The target is a DUF3846 domain-containing protein from Streptomyces, or possibly one domain of it. Its site is a helical stretch and the strands beside it, and the binder is an antibody Fv.

Target: MPKTTTTTESYALLLRTDGTFELLDWPNGTHVHLNTLYKAIGCQNVAAVDITDKLTMWLDDEGLYNGSVVNRPATLLYAAHQPPHQLYYGHAVITGGTDRHGNTLGLTRDQVLELVEHHLMTLDIPIPAQRTN

Starting design: VH: DVQLQESGPSLVKPSQTLSLTCSVTGDSITSGQWSWIRKFPGNRLEYMGYVNYSGGTFYNPSLKSRISITRDTSKNQYYLDLNSVTTEDTATYYCANLLKGYWGQGTLVTVSA VL: DIVLTQSPATLSVTPGNSVSLSCRASQSVELFLHWYQQKSHESPRLLIKFNDEPVSGIPSRFSGSGSGTDFTLSINSVETEDFGMYFCQQSKSIAFTFGGGTKLEIK

The predicted pose of the binder on its target:
């Protein structure tokens, strides 16, 4: 039987605008990654936002313009790692970092558990104030 | 090794505030999520709430506004206050970090006139 | 809240036999389901996290399986030290919730 390992990069995490989340399989093969993102987010073009060198957030590239709702969980996740400078809109998918060839890595089990713990701890926290100057 | 230890009174009168301390050694309460859980007679476990690494809190709606969880990072301790207790609050109280699998020994608190 | 229903409530077994304990969730918890053992006068002990990942130091006779709403804790060749209460717990949604437990006892 295959052994469970916490270092396998097999997951992505969908953070919905309503505060729910869903664990996704992150498929092998870089050509299927975009379709996974399009289906999960519900869009035809995605933008990548680097949260850290090990965490990438994917969103609808046109989310500011198409009436999408603010994603409080994604916005708060970014703010936990970087100075906040904008709101993020629409459903968000969290993946790992990139390898040396630019391929998007999945999340390990430990990364998933840490992200879910953070998400659940911040459900009621207000979005940080944004300066518009 | 990580140890969590509950301390506080074992007997509290109805309408008073139940106050407990969790002392943590071997890990810092500024990392992760630190919870209170209680076990009623009859083996029912109830998640009460947490305080996290930044001091943020969550409280189970079943406890309404009766619960408060606070911390003192300089002592590496966190605290439970449960106001306006009744006999239905009689339980064994545990401090825990569920993700890391740490649990205190538990302390039985009896609410009785 | 997500309700976790454990069955059976009590399971009597002769040491050396294998058993399976069931946990059903009222809605999908995906893989965010964890198993605890609690012996008399002891604190809960985390056995399996994230559905099927044994915690370090847990005997290999313990294993978890399932997904979504149906989960199983299996104990191969039960030993006398295994008797006690077993709880499932979900971490998909706050507040976290626990099952009502299964008592594993000697036949």
């Amino acid at each position: 039987m295959p052994k469970t390992t916490t270092t396998t990069e097999s997951y992505a995490l969908l953070l919905r605008t309503d505060g729910t989340f869903e664990l996704l399989d992150w498929p092998n093969g870089t050509h299927v990654h975009l379709n996974t993102l399009y289906k999960a987010i519900g869009c035809q073009n995605v933008a990548a936002v680097d949260i850290t060198d090990k965490l990438t957030m994917w969103l609808d590239d046109e989310g500011l313009y198409n009436g999408s709702v603010v994603n409080r969980p994604a916005t708060l996740l970014y703010a936990a790692h970087q100075p906040p400078h904008q709101l993020y809109y629409g459903h968000a998918v969290i993946t790992g970092g990139t390898d040396r060839h630019g391929n998007t890595l999945g999340l390990t089990r430990d990364q998933v558990l840490e992200l879910v713990e953070h998400h659940l701890m911040t459900l009621d926290i207000p979005i940080p104030a944004q300066r518009t100057n | 090794d990580v140890q969590l230890q509950e301390s506080g009174p074992s007997l509290v009168k109805p309408s008073q505030t139940l106050s407990l301390t969790c002392s943590v050694t071997g890990d810092s309460i500024t990392s992760g999520q630190w919870s209170w859980i209680r076990k009623f007679p009859g083996n029912r476990l109830e998640y009460m709430g947490y305080v996290n690494y930044s001091g943020g809190t969550f409280y189970n709606p079943s406890l309404k506004s009766r619960i408060s969880i606070t911390r003192d990072t300089s002592k590496n301790q966190y605290y439970l206050d449960l106001n306006s207790v009744t006999t239905e609050d009689t339980a064994t109280y545990y401090c825990a970090n569920l993700l890391k699998g740490y649990w205190g020994q538990g302390t039985l608190v009896t609410v009785s006139a | 809240d997500i309700v976790l229903t454990q069955s059976p409530a009590t399971l009597s077994v002769t040491p050396g036999n294998s058993v399976s304990l069931s946990c059903r969730a009222s809605q999908s918890v995906e893989l965010f389901l964890h198993w605890y053992q609690q012996k008399s006068h002891e604190s809960p002990r985390l056995l399996i996290k994230f559905n099927d990942e044994p915690v370090s130091g847990i005997p290999s006779r313990f294993s978890g399986s399932g997904s979504g709403t149906d989960f199983t804790l299996s104990i191969n060749s039960v030993e006398t030290e295994d008797f006690g209460m077993y709880f499932c717990q979900q971490s998909k949604s706050i507040a976290f919730t626990f099952g009502g437990g299964t008592k594993l006892e000697i036949k």

Numbering runs sequentially along each chain, without an antibody scheme. On the target, the helical part of the site spans Arg109 to Met121, and the strands contribute Tyr11, Phe21, Glu22 and Leu23. All structures and binding effects here are computed, not measured. Each mutant is built from and compared with the working design, the best so far.

## Across the light-chain loops

Would light-chain Phe32→Thr, Phe50→Leu, Asp52→Phe and Ser93→Asn strengthen the grip on the target? No, the predicted grip is much weaker.

The two phenylalanines together cover the target's Phe21, Leu23, Arg109, Val112, Leu113 and Val116, while Asp52 forms a salt bridge with Arg109. Ser93 has no steady contact. The mutant cannot be placed reliably, but shrinking both rings over this largely hydrophobic patch is a plausible cause.

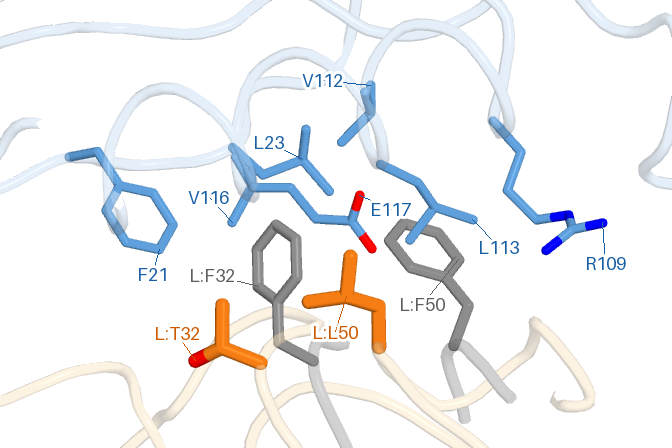
Light-chain Phe32→Thr and Phe50→Leu beside the target's Phe21, Leu23 and Leu113, with old side chains gray, new ones orange and target residues blue. Here and below, any dashes link polar atoms that lie close in one sampled model; the discussion ignores those that don't recur across predictions.

## Along the helix

Are heavy-chain Gln33→Tyr, Tyr53→Phe and Ser54→Gly, with light-chain Asp52→Asn, expected to raise or lower affinity? They are expected to raise it, and this mutant becomes the working design.

Tyr33 lies against the target's Glu117 and Met121, as glutamine did. Phe53 keeps Met121 but loses the tyrosine's hydrogen bond and packing with His118. Position 54 stays out of contact, and Asn52 exchanges the Arg109 salt bridge for a hydrogen bond. These contacts do not readily explain the gain.

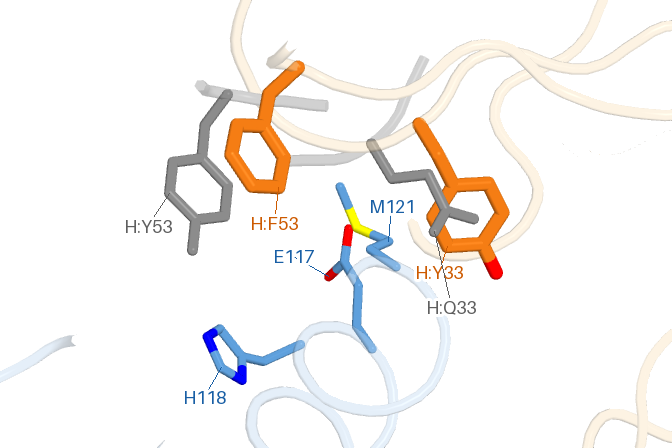
Heavy-chain Tyr53→Phe and Gln33→Tyr near the target's Glu117, His118 and Met121.

## Heavy-chain 29, 30 and 50

Do heavy-chain Ile29→Val, Thr30→Ser and Tyr50→Met compromise binding? They don't; predicted binding is much stronger, and all three are carried forward.

Positions 29 and 30 have no steady contact before or after. Tyr50's hydrogen bond to the backbone of target Leu120 gives way to Met50 resting against Met121. The binder shifts: heavy-chain Phe58 also reaches Met121, Tyr33 bonds to the His118 backbone, and Leu99 moves from Glu117 to Leu113. Heavy-chain Asn52 loses a backbone bond to Met121. Flexible methionine may allow a snugger hydrophobic fit, although its contribution is not isolated.

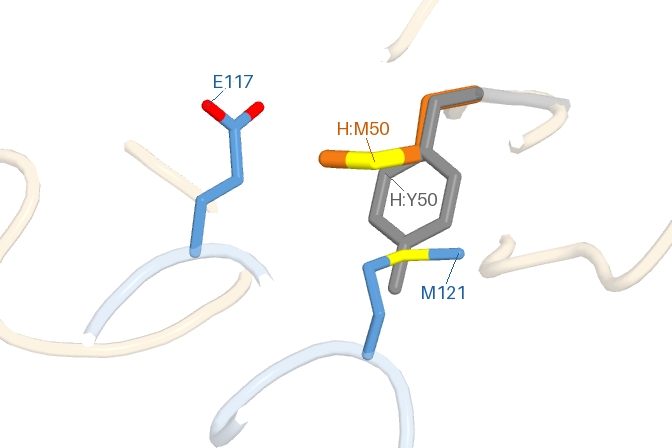
Heavy-chain Tyr50→Met by the target's Glu117 and Met121, with the old binder laid onto the new pose.

## Light-chain 30

Would light-chain Glu30→Asn tighten the binder's hold? No, the modelled hold weakens sharply.

Glu30 in CDR-L1 sits near the like-charged target Glu22, but also packs against it and hydrogen-bonds to the Leu23 backbone. Asparagine keeps only the packing on Leu23. The pose shifts, and light-chain Lys92 loses its bond to the Phe21 backbone. Glutamate's reach to the strand seems worth more than relief from repulsion.

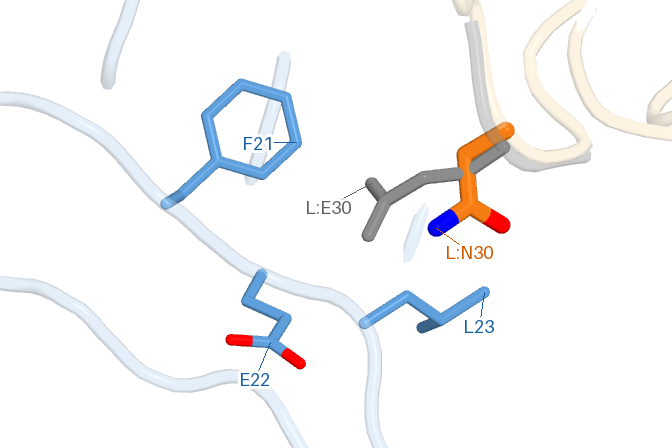
Light-chain Glu30→Asn beside the target's Phe21, Glu22 and Leu23.

## Serine at light-chain 94

Is light-chain Ile94→Ser expected to enhance or reduce affinity? It is expected to reduce it.

Both residues touch the target's Leu120 from CDR-L3. Small, polar serine probably covers that leucine less well than isoleucine does.

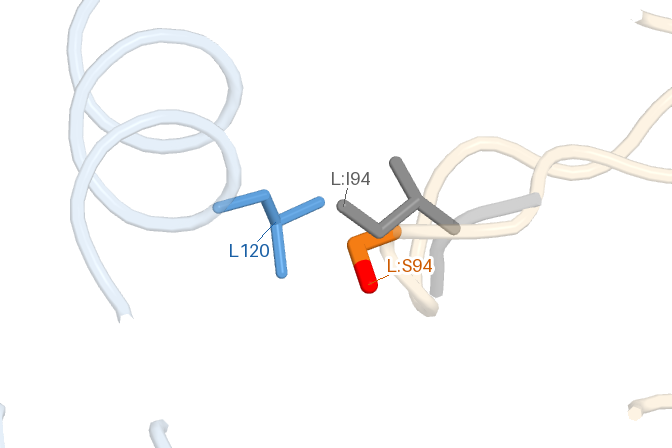
Light-chain Ile94→Ser next to the target's Leu120.

## Asparagine at light-chain 94

Does light-chain Ile94→Asn compromise binding? Yes, predicted binding suffers greatly.

Asparagine still meets the target's Leu120, but the binder moves. Heavy-chain Tyr33 and Phe53 lose contacts with His118, and Phe58 leaves Met121; contacts gained by heavy-chain Asn52 and Leu99 evidently fail to compensate. As with serine, a polar group seems a poor partner for Leu120.

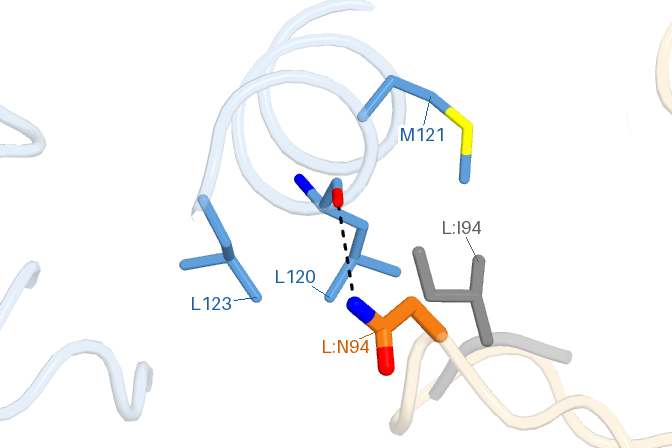
Light-chain Ile94→Asn near the target's Leu120, Met121 and Leu123.

## Light-chain 52, 94 and 95

Would light-chain Asn52→Asp, Ile94→Pro and Ala95→Val strengthen the grip? No, the computed grip is far weaker.

Asp52 turns a glancing contact with target Arg109 into a salt bridge, Pro94 adds Leu123 to Leu120, and position 95 remains out of contact. Heavy-chain Tyr33, however, loses its His118 backbone bond. Proline might distort CDR-L3, but the contacts leave so large a drop unexplained.

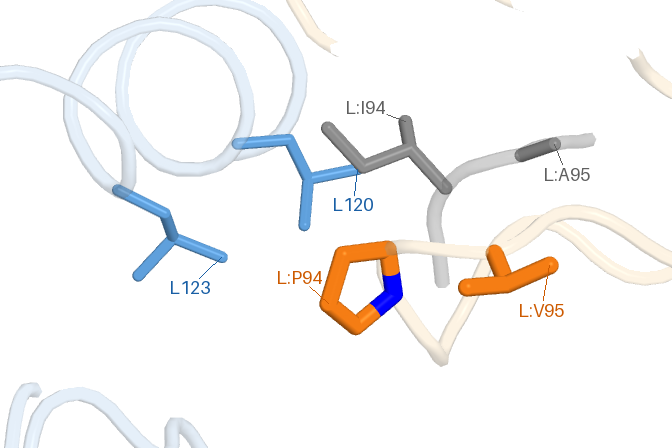
Light-chain Ile94→Pro and Ala95→Val near the target's Leu120 and Leu123.

## Both sides of the interface

Should heavy-chain Tyr33→Asp, with light-chain Phe50→Ile, Glu53→Ser and Ser91→Gly, raise or lower affinity? The prediction is a steep fall.

Of Phe50's packing against the target's Tyr11, Leu23, Arg109, Val112 and Leu113, isoleucine retains only Leu113, adding a backbone bond to Arg109. Ser53 forfeits the Arg109 salt bridge, and Gly91 loses faint helix contacts. Asp33 keeps Met121 but leaves His118 and Glu117, whose charge may repel it. The pose shifts, and any of these losses could contribute.

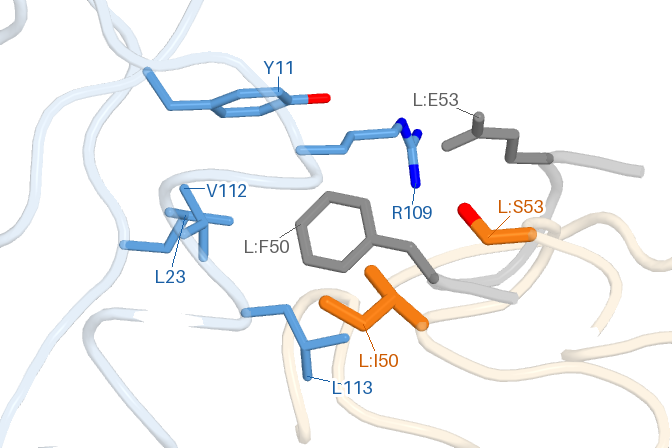
Light-chain Phe50→Ile and Glu53→Ser by the target's Tyr11, Leu23, Arg109, Val112 and Leu113.

## Framework and loop edges

Do heavy-chain Thr57→Ile and light-chain Lys49→Gly and Ser93→Asp compromise binding? Yes, severely, according to the prediction.

Thr57 and Ser93 only graze the target's Met121 and Leu120, respectively, whereas framework Lys49 forms a salt bridge with Asp110. Glycine cannot supply that charge, making it a suspect, though no dependable pose emerges to check.

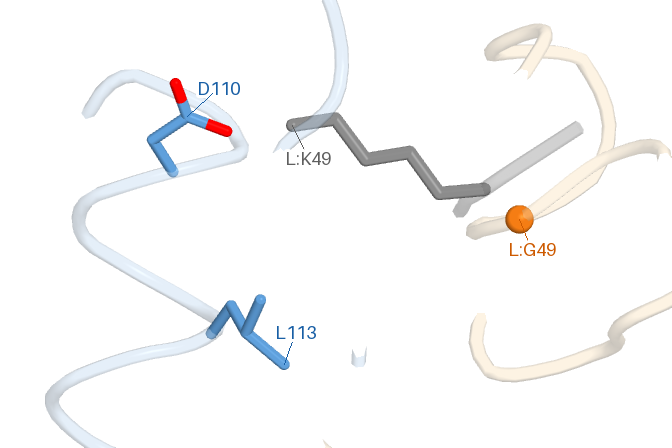
Light-chain Lys49→Gly near the target's Asp110 and Leu113.

## The third loops

Would heavy-chain Leu99→Ala and Lys100→Arg, with light-chain Ile94→Asn, improve the hold? No, the modelled hold is much poorer.

Leu99 rests on the target's Leu113 and Glu114, which alanine would struggle to reach, while Lys100 has no steady partner. The mutant's placement is uncertain. Since Asn94 alone is already costly, this says little about the other two changes.

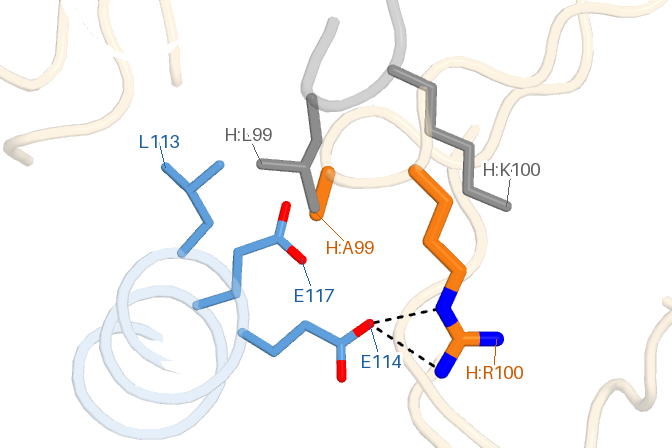
Heavy-chain Leu99→Ala and Lys100→Arg near the target's Leu113, Glu114 and Glu117.

## Heavy-chain 99

Is heavy-chain Leu99→Pro expected to enhance or reduce affinity? It is expected to reduce it greatly.

Proline touches the target's Glu117 instead of Leu113 and Glu114, and heavy-chain Phe58 comes off Met121. This short CDR-H3 probably needs leucine's hydrophobic reach, and proline may also constrain its backbone.

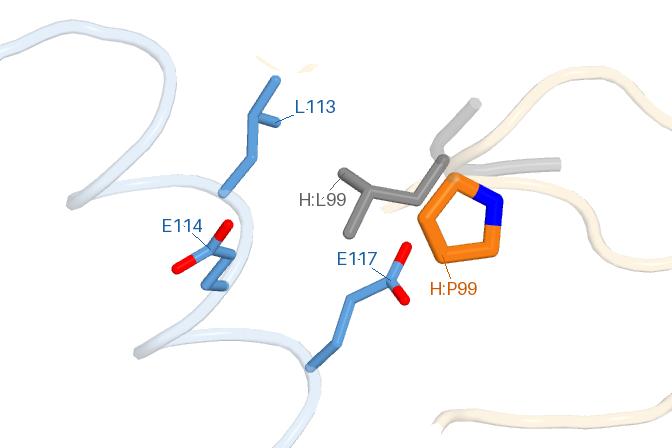
Heavy-chain Leu99→Pro beside the target's Leu113, Glu114 and Glu117.

## Three charges and a ring

Do heavy-chain Gly56→Arg and light-chain His34→Tyr, Phe50→Lys and Phe96→Glu compromise binding? Yes, computed binding deteriorates badly.

Gly56 and His34 merely brush the target's Met121 and Leu113, respectively, while Phe50 covers the patch around Val112 and Phe96 meets Leu120. The new contacts are unknown because no pose is trustworthy. Putting charges against hydrophobic surfaces is likely costly, and Lys50 could also repel Arg109.

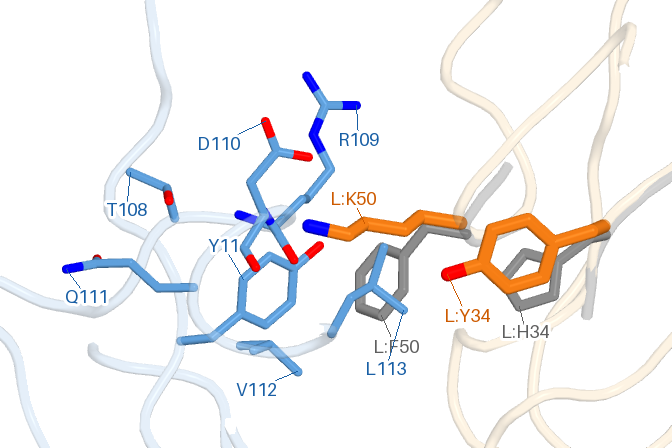
Light-chain Phe50→Lys and His34→Tyr near the target's Tyr11, Arg109, Val112 and Leu113, with the mutant laid onto the earlier pose.

## Heavy-chain 33

Would heavy-chain Tyr33→Asn strengthen the grip? Yes, the predicted grip is stronger, and this becomes the working design.

Tyrosine in CDR-H1 lies across the target's Glu117, His118 and Met121 and bonds to the His118 backbone. Asparagine touches only Glu117, but hydrogen-bonds to it. A compact, neutral donor seems to suit this carboxylate better than a broad ring, and it avoids the like charge that aspartate brings.

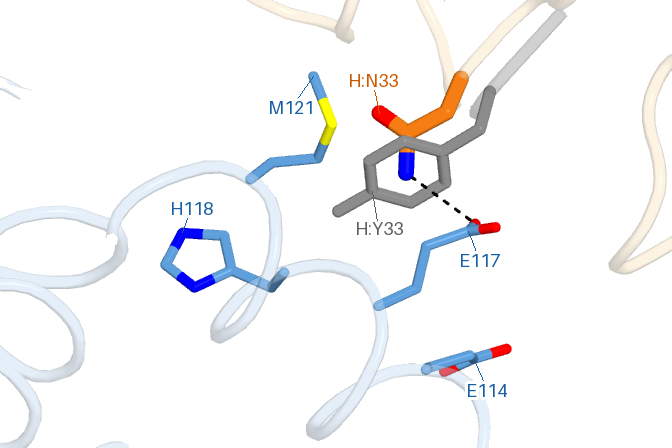
Heavy-chain Tyr33→Asn by the target's Glu114, Glu117, His118 and Met121.

## CDR-L1 and two heavy-chain loops

Should heavy-chain Thr57→Val and Leu99→Asn, with light-chain Glu30→His and Leu31→Trp, raise or lower affinity? They are predicted to lower it substantially.

Thr57 scarcely meets the target's Met121, but Leu99 covers Leu113, Glu30 bonds to the Leu23 backbone, and Leu31 packs against Leu23. With no reliable pose, one can only suspect the loss of Leu99 and Glu30, each costly to replace earlier, or crowding by tryptophan.

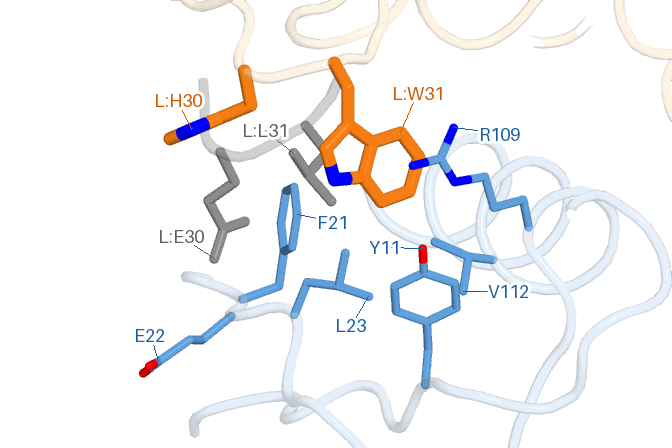
Light-chain Leu31→Trp and Glu30→His near the target's Phe21, Glu22 and Leu23.

## Heavy-chain 52 and two light-chain loops

Do heavy-chain Asn52→Ser and light-chain Glu30→Gly, Leu31→Ile and Ile94→Thr compromise binding? Yes, the modelled loss is large.

Ser52, Ile31 and Thr94 keep their respective target partners, Met121, Leu23 and Leu120. Gly30 loses all steady contact with the strand, and light-chain Phe50 slips off Tyr11 and Val112. Despite new heavy-chain contacts, the result fits the earlier costs of removing Glu30 and making position 94 polar.

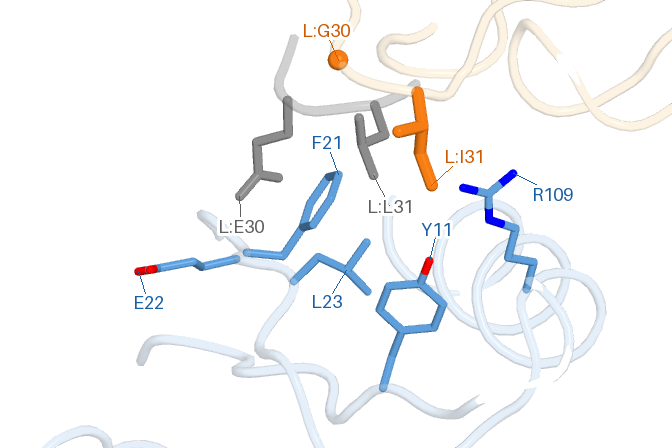
Light-chain Glu30→Gly and Leu31→Ile beside the target's Tyr11, Glu22 and Leu23.

## What the predictions favor

The best design is the heavy-chain Tyr33→Asn mutant, predicted to bind far better than the start, with a confidently modelled interface. It also carries heavy-chain Ile29→Val, Thr30→Ser, Tyr50→Met, Tyr53→Phe and Ser54→Gly, and light-chain Asp52→Asn.

Final design: VH: DVQLQESGPSLVKPSQTLSLTCSVTGDSVSSGNWSWIRKFPGNRLEYMGMVNFGGGTFYNPSLKSRISITRDTSKNQYYLDLNSVTTEDTATYYCANLLKGYWGQGTLVTVSA VL: DIVLTQSPATLSVTPGNSVSLSCRASQSVELFLHWYQQKSHESPRLLIKFNNEPVSGIPSRFSGSGSGTDFTLSINSVETEDFGMYFCQQSKSIAFTFGGGTKLEIK

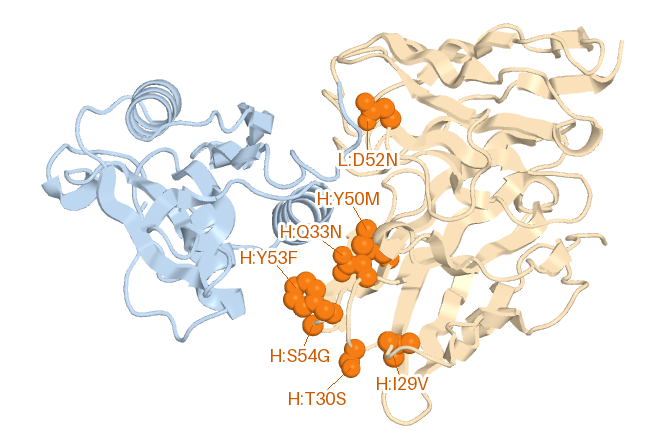
The whole final complex, with the target pale blue, the binder pale orange and side chains that differ from the start as orange spheres.

The predictions favor hydrophobic cover along the target's helix and strands. Single changes support heavy-chain Leu99 at Leu113 and light-chain Ile94 at Leu120. Evidence from grouped changes is less direct, but points to aromatic light-chain Phe32, Phe50 and Phe96, and to heavy-chain Met50, which joins Phe58 against Met121.

Around that core, they favor well-placed polar groups: heavy-chain Asn33 at target Glu117 and light-chain Glu30 at the Leu23 backbone. Light-chain Lys49 and Glu53 pair with Asp110 and Arg109, though neither is tested alone. The predictions argue against shortening light-chain Glu30, making light-chain 94 polar, placing proline at heavy-chain 99 and, more tentatively, shrinking or charging the core phenylalanines.